# A nanobody against a GST C-terminal domain-containing protein

The starting design is a 119-residue nanobody modelled against a GST C-terminal domain-containing protein from Pseudictyota dubia. All structures and binding outcomes here come from computed models of the complex, not from experiments.

Target, possibly one domain of the protein: MQRYAAKKAGFYPTDDIDALVCDECCDTLEEFLLKFPFAAKDEEEKKAKRAEFVKGPMTEISKFIEQKIQDAGGKGFVASGPSVADIMLMVNVKSVESGFMDYINTDFYTNYPGITAVTTAMKEHPKVKAYYDSLN

Starting design: QVQLQESGGGLVQAGGSLRLSCAASGTVDRFTVTGWYRQAPGKQREWVAGILGGEYPSYADFVKGRFTISRDNAKNTVFLQMNSLKPEDTAVYYCNRWHLLYEGLGEPWGKGTQVTVSS

Modelled complex:
């Protein structure tokens, strides 16, 4: 569903290989949320579960994403311009940096220069800004 | 199709309390958050608190320990209990929905509800 909306907004690749890469990265970013320990009985359990998530799935996913960005030349997941995968990455990183993900260091992504560069560039990308401006 | 309607604002002295309400219906998917933003004059709208699935609240740092978000599932209403209010909390408070992956699932912004905290 969200990928269909991305196509209508011009954020889904038209090249078949680029679309496969985009879809793989979107699935990986969805996996982050599927594995995220939202449920906890108290703050102590929440802190412990999130620490384990950071050391395990979050690190594994972040390494995978970082490698994909580097393999594509460092400017995003696909060379043709911003895709829905880049937008999902930007939103996921903003969720961590905002403090929405309690007990996870807001500076976690400073260890991932590709992720940092792409998300910073997406915030300033004219097409991305125009899209979010049109939602207001 | 979903409408979000804010209420419960007002004028209160510093240290006081207010309870905001957001009448909202339906859930769009498992990663959709219902919650609150605020906008002070001359500032950008900023996130305050959100609740996922009625059970998983989260808060911006500047309100932790003072604000509590909850959902009454029977009434499809999300509440923001605001305690220990400070003049810095003065803003128009908006209820909205957003997505943890896509962000762009919210309805158009409503009128909001004014909260004014006097010193």
């Amino acid at each position: 569903m969200q990928r269909y909306a991305a196509k209508k907004a011009g954020f889904y690749p038209t090249d078949d290989i680029d679309a496969l890469v985009c879809d793989e990265c979107c699935d990986t970013l969805e996996e982050f949320l599927l594995k995220f320990p939202f449920a906890a009985k108290d703050e102590e359990e929440k802190k412990a579960k999130r620490a384990e998530f950071v050391k395990g799935p979050m690190t594994e996913i972040s390494k995978f994403i970082e490698q994909k960005i580097q393999d594509a030349g460092g400017k995003g997941f696909v060379a043709s311009g911003p895709s829905v995968a880049d937008i999902m990455l930007m939103v996921n990183v903003k969720s961590v940096e905002s403090g929405f993900m309690d007990y996870i260091n807001t500076d976690f992504y400073t260890n991932y220069p590709g992720i940092t560069a792409v998300t910073t560039a997406m915030k300033e990308h004219p097409k991305v800004k125009a899209y979010y401006d049109s939602l207001n | 199709q979903v409408q979000l309607q804010e209420s419960g604002g007002g004028l209160v002295q510093a240290g006081g309390s207010l309870r905001l309400s957001c009448a909202a219906s339906g859930t769009v998917d498992r990663f959709t958050v219902t919650g609150w933003y605020r906008q002070a004059p001359g500032k950008q709208r900023e996130w305050v608190a959100g609740i996922l699935g009625g059970e998983y609240p989260s808060y911006a740092d500047f309100v932790k320990g003072r604000f509590t978000i909850s959902r009454d599932n029977a009434k499809n209403t999300v509440f923001l209990q605001m305690n220990s209010l400070k003049p810095e909390d003065t803003a128009v408070y908006y209820c909205n929905r957003w997505h943890l992956l896509y962000e762009g699932l919210g309805e158009p912004w409503g009128k909001g509800t004014q909260v004014t905290v006097s010193s």

Numbering is sequential along each chain, not by an antibody scheme. The binder's CDR3 lies across the target's helices: L100, L101 and Y102 cover target Q2, E30, L33 and M88, while E103 pairs with target K94. Binder F31 rests on target L33 and L34, and binder L52 and Y56 meet target F38. Binder W47, S58, W98 and L100 surround the target's loop residue F100, and binder K64 pairs with target D102.

Every change is in the binder, and each mutant is compared with the working design, the best so far.

## Y59Q

The Y59Q mutant is predicted to bind about as well as the starting design, which stays the working design. Both side chains at this CDR2 position only graze target D102, so the ring seems to contribute little. Binder W47 gains contact with target G99, without evident benefit.

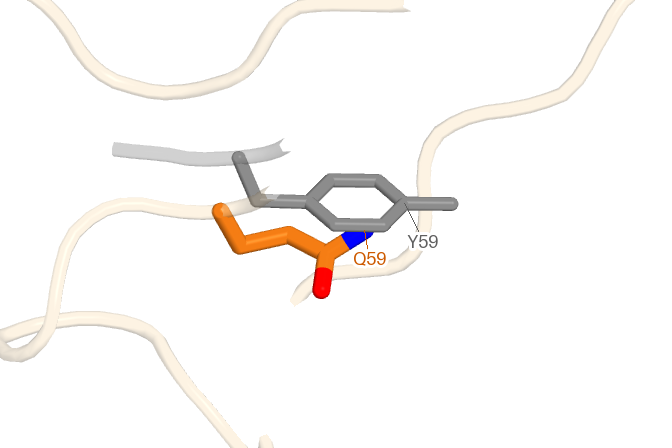
Y59Q, with no target residue near enough to draw; close-ups show old side chains in gray, new ones in orange and target residues in blue. Only one of the repeated predictions is pictured each time, with dashes for its possible hydrogen bonds; the text goes by what most predictions agree on, which may be fewer bonds.

## S58R

If you make S58R, predicted binding drops sharply. In CDR2, the serine packs on target F100 and hydrogen-bonds to its backbone. The mutant has no reliable pose, perhaps because arginine is too long for so close an approach.

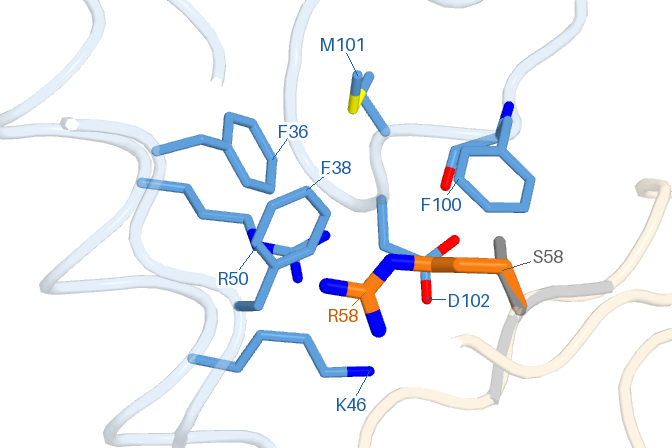
S58R overlaid on the earlier pose, near target F38, F100 and D102.

## L52F/L100F

The short verdict on L52F/L100F is far worse predicted binding. Binder L52 touches target F38, and binder L100 sits against target L33, F38 and F100. Two added rings may crowd this aromatic patch, but the complex is too uncertain to say, and neither change is isolated.

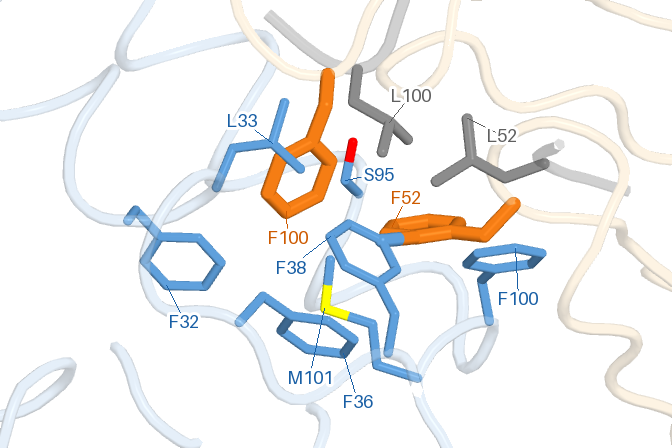
L52F/L100F with target L33, F38 and F100.

## F31W

The binder with F31W is predicted to outbind the working design, and replaces it. The CDR1 tryptophan keeps phenylalanine's contacts with target L33 and L34 and also reaches F38, so the larger ring plausibly covers more hydrophobic surface. Elsewhere, binder W47 meets target G99 and binder K64 gains a salt bridge with target E43.

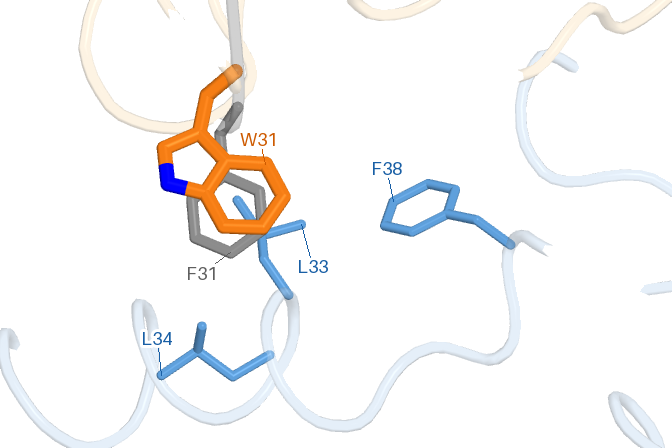
F31W with target L33, L34 and F38.

## Y102R

Y102R is modelled as a much poorer binder than the working design. This CDR3 tyrosine packs on target Q2 and M88, hydrogen-bonds to E30 and makes a backbone hydrogen bond with Y132. Arginine could in principle pair with target E30, yet no dependable pose emerges, suggesting that charge cannot replace the tyrosine's fit.

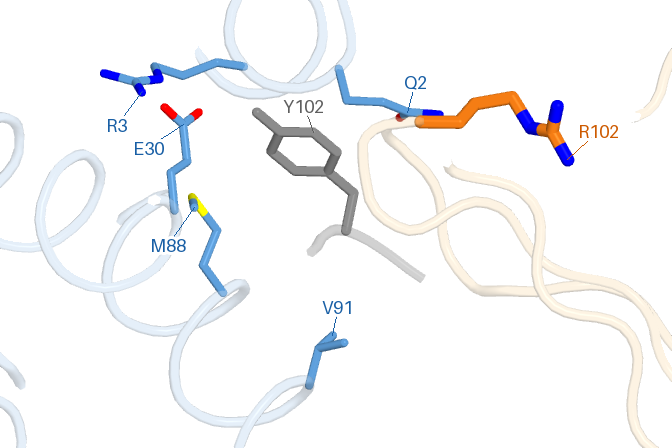
Y102R overlaid on the earlier pose, near target Q2, E30 and M88.

## R30S/Y102F

Make R30S/Y102F and expected binding falls steeply, leaving no well-defined complex. Binder R30, in CDR1, only brushes target L34. Phenylalanine at 102 keeps the ring but lacks a hydroxyl to offer target E30. That is the more obvious suspect, though the pair does not separate the two changes.

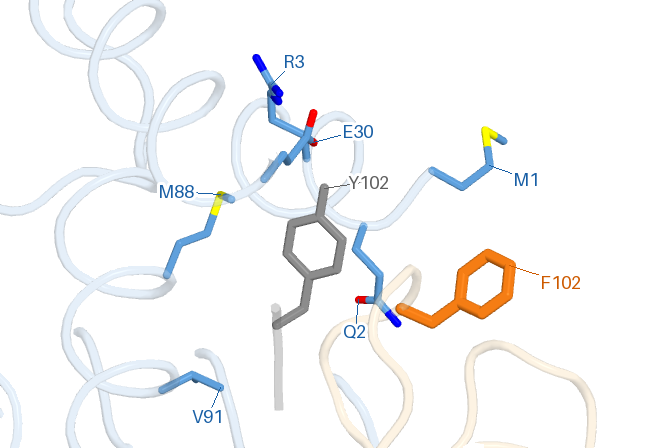
Y102F from this pair, overlaid on the earlier pose near target Q2, E30 and M88.

## W98S

W98S comes out far worse in the prediction, with no settled pose. In the working design this tryptophan makes only a glancing contact with target S95, which does not explain the loss. It may brace CDR3, and it does pack on target F100 in the starting model.

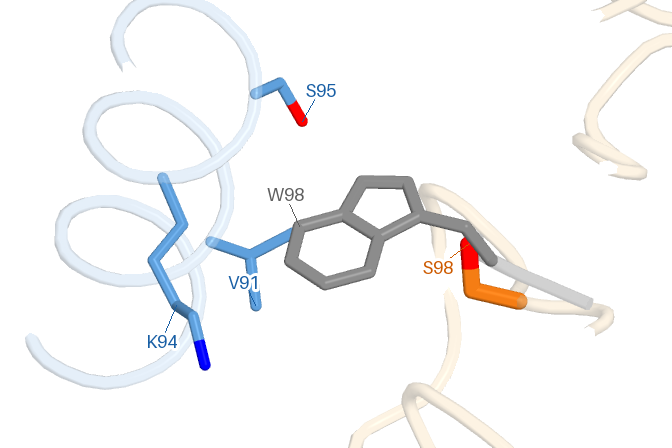
W98S overlaid on the earlier pose, near target V91, K94 and S95.

## Y56H

The binder with Y56H is expected to underperform the working design by a wide margin. The CDR2 tyrosine lies against target F38 and A39. The mutant cannot be placed reliably, possibly because histidine's smaller, more polar ring covers these nonpolar residues poorly.

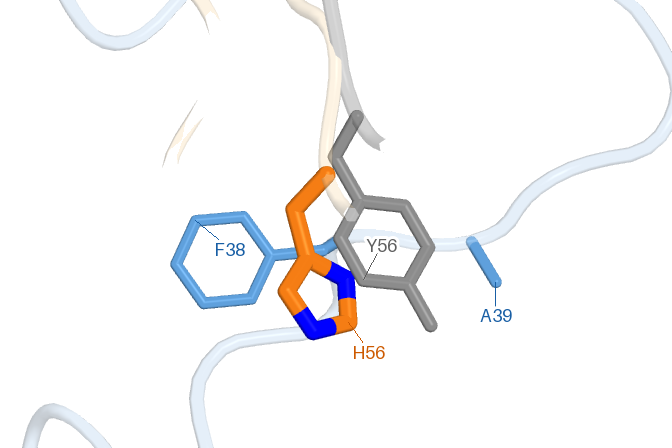
Y56H with target F38 and A39.

## Y102M

The Y102M mutant is a much weaker predicted binder, with an uncertain pose. Methionine is hydrophobic enough to suit target M88, but has neither a flat ring nor a hydroxyl for target E30. Hydrophobicity alone appears insufficient here.

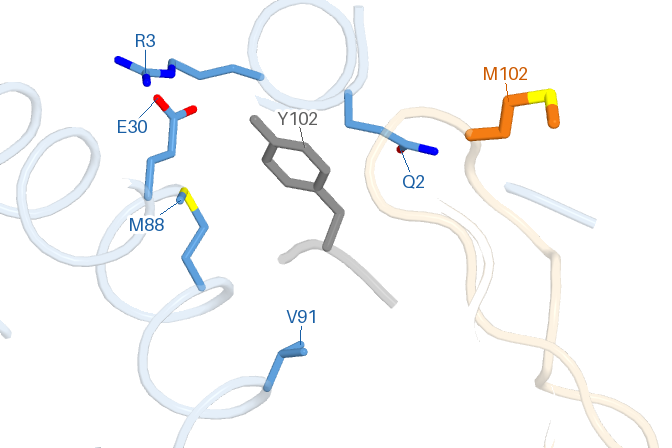
Y102M overlaid on the earlier pose, near target Q2, E30 and M88.

## Y102E

With Y102E, computed binding goes far down and no convincing complex forms. Glutamate gives up the ring that packs on target Q2 and M88 and would put negative charge beside target E30. Repulsion may contribute, but positive and neutral replacements also fare badly, so losing tyrosine is the likelier common cause.

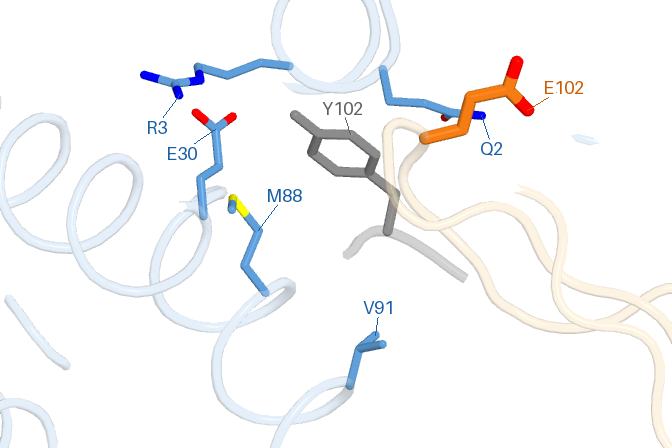
Y102E overlaid on the earlier pose, near target Q2, E30 and M88.

## P57E

In a word, the prediction for P57E is worse. The CDR2 proline skims target K46, while glutamate skims both K46 and D102 without forming a salt bridge. Binder K64 loses its salt bridge with target D102. The new acid may disturb that pair, or the loop may miss proline's rigidity.

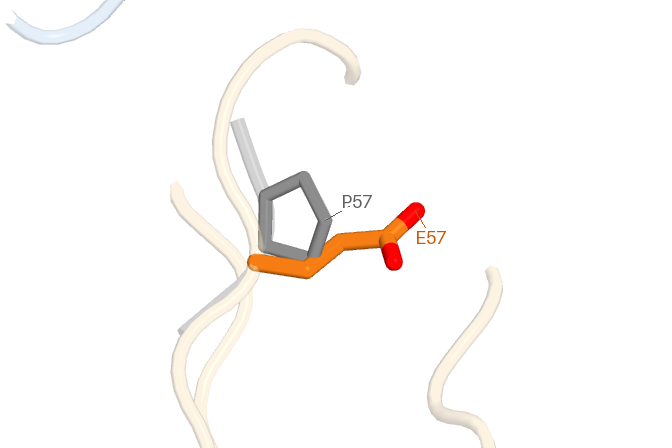
P57E, with no target residue near enough to draw.

## W31N/Y102E

The binder with W31N/Y102E trails the working design badly in the model and has no trustworthy pose. Asparagine removes the ring covering target L33, L34 and F38, while glutamate again replaces the tyrosine beside target E30. Since Y102E alone causes a large loss, this says little about W31N.

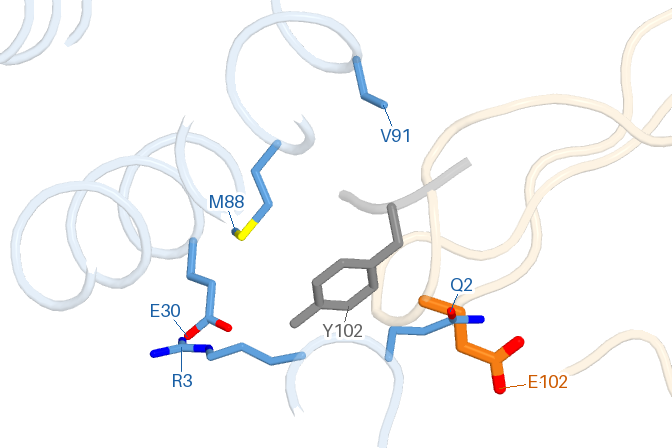
Y102E from this pair, overlaid on the earlier pose near target Q2, E30 and M88.

## L101R

L101R is a better predicted binder and joins F31W in the working design. The CDR3 leucine packs on target E30, L33 and M88. Arginine keeps L33 and forms a salt bridge with E30, which probably suits that acid better than a nonpolar neighbour does.

Other contacts shift too. Binder W47 gains target S98 and a hydrogen bond to the backbone of G99, and binder L52 takes over from L100 against target F100. Binder W31 loses target L34, and binder K64 loses target E43.

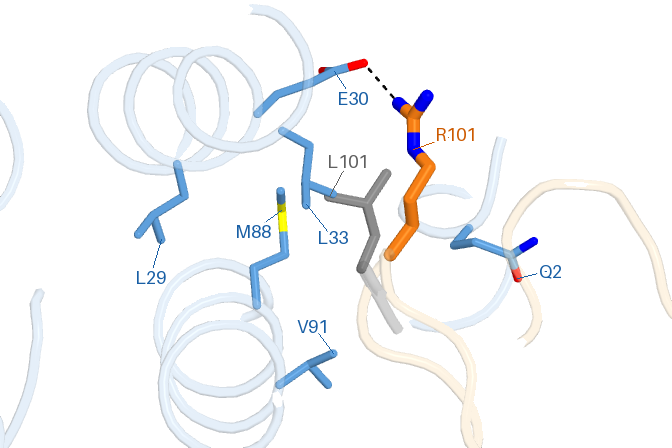
L101R with target E30, L33 and M88.

## V33M

If you make V33M, modelled binding declines sharply. Both side chains at this CDR1 position pack on target F100, but with methionine, binder L52 and W98 lose that ring and binder W47 loses its hydrogen bond to target G99. The longer side chain seems to hold the target loop away from its other partners.

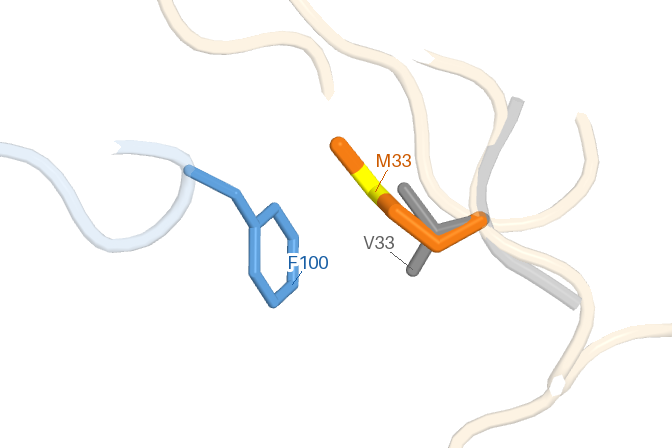
V33M with target F100.

## L100V

L100V sums up as far worse in predicted binding, with no clear pose. The CDR3 leucine packs on target L33 and F38. Valine is shorter and branches next to the backbone, so it may fail to reach them or may distort the loop.

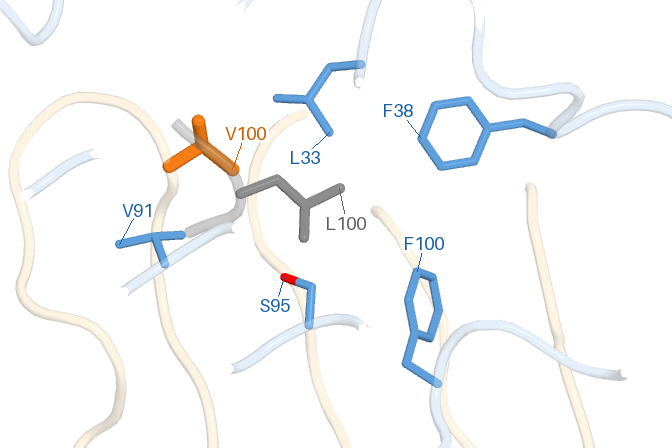
L100V overlaid on the earlier pose, near target L33, F38 and F100.

## L52T/L105Y

The binder with L52T/L105Y is expected to fall well behind the working design. Binder L52 packs on target F38 and F100. Binder L105, in CDR3, packs on target M90, V91 and Y132 and makes a backbone hydrogen bond with K94. Threonine may underfill one site, or tyrosine overfill the other; without a reliable pose or single mutants, the cause stays open.

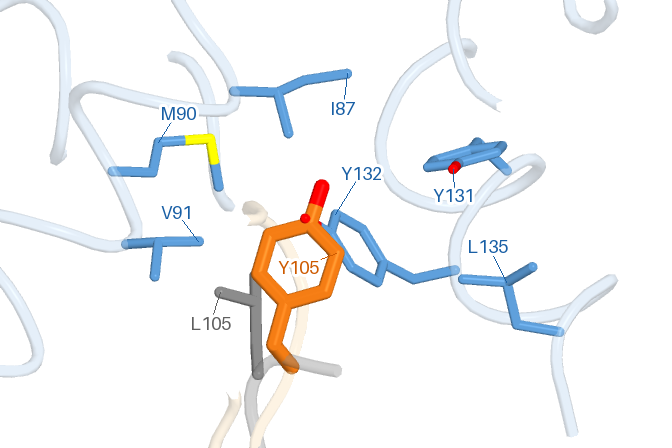
L105Y from this pair, overlaid on the earlier pose near target M90, V91 and Y132.

## R101L/Y102F

R101L/Y102F is a much worse predicted binder. It removes the salt bridge with target E30 and alters a tyrosine that now packs on target Q2 and V84. The earlier working design has a defined pose with L101, whereas this mutant has none, which implicates Y102F. The hydroxyl seems to matter, although the working design no longer shows it bonding to target E30.

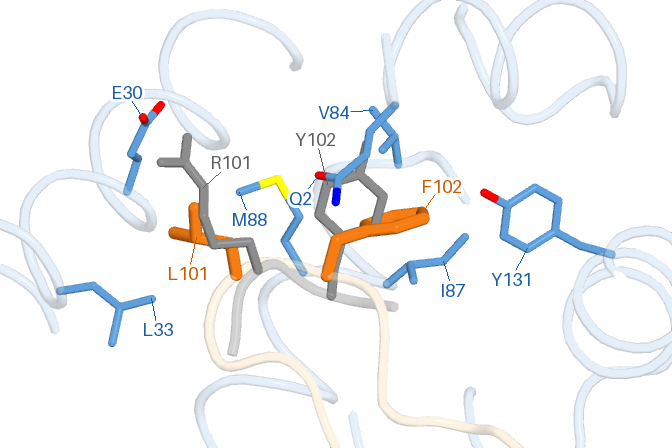
R101L/Y102F with target Q2, E30, L33 and V84.

## E103V/P108K

Make E103V/P108K and predicted binding rises greatly, so both CDR3 changes are kept. In the working design, the glutamate only hydrogen-bonds to target Q2. Valine packs on target I87, M88 and V91 and makes backbone hydrogen bonds with Q2 and Y132. The proline has no steady contact, and lysine only grazes target L135 and N136.

Binder K64 regains target E43 and packs on target Y103, though it nears the like-charged K46. Binder Q1 loses target N136, and binder W47 loses target S98 and its hydrogen bond to G99. Valine's hydrophobic fit is an appealing explanation, but removing proline could also reshape the loop, so neither change alone gets the credit.

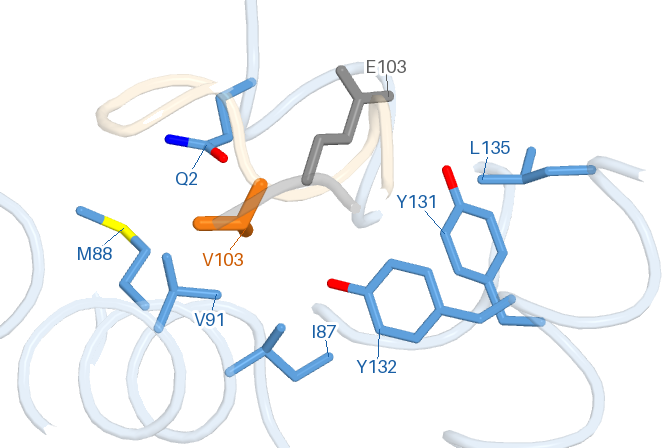
E103V from this pair, with target Q2, I87, M88, V91 and Y132.

## The resulting design

The best design overall carries F31W/L101R/E103V/P108K. It has a confidently modelled interface and is predicted to bind far better than the start.

Final design: QVQLQESGGGLVQAGGSLRLSCAASGTVDRWTVTGWYRQAPGKQREWVAGILGGEYPSYADFVKGRFTISRDNAKNTVFLQMNSLKPEDTAVYYCNRWHLRYVGLGEKWGKGTQVTVSS

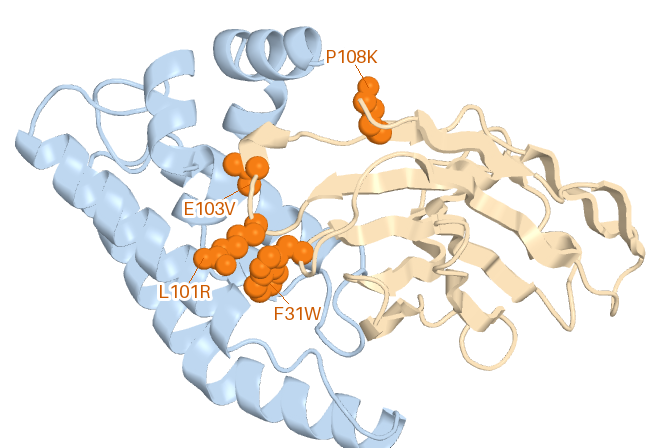
The whole final complex, with the target pale blue, the binder pale orange and side chains that differ from the start as orange spheres.

## What this target wants from a binder

The predictions favor close hydrophobic cover of target L33, L34, F38 and A39, using a large aromatic at binder position 31, tyrosine at 56 and leucine at 100 and probably 52. Around target F100, they favor compact V33 and S58 alongside the binder's W47 and W98.

On the helices, they favor arginine at binder position 101 for target E30, and valine at 103, tested only with K108, for target I87, M88 and V91. The final model also pairs binder K64 with target E43 and D102, and binder E107 with target K94. Binder position 59 tolerates glutamine.

The predictions argue against longer side chains at binder positions 33 and 58, smaller ones at 56, 98 and 100, and glutamate at 57. Binder Y102 is best kept, since every replacement tried fares badly, though it is not among the final model's main contacts and has not been retested there.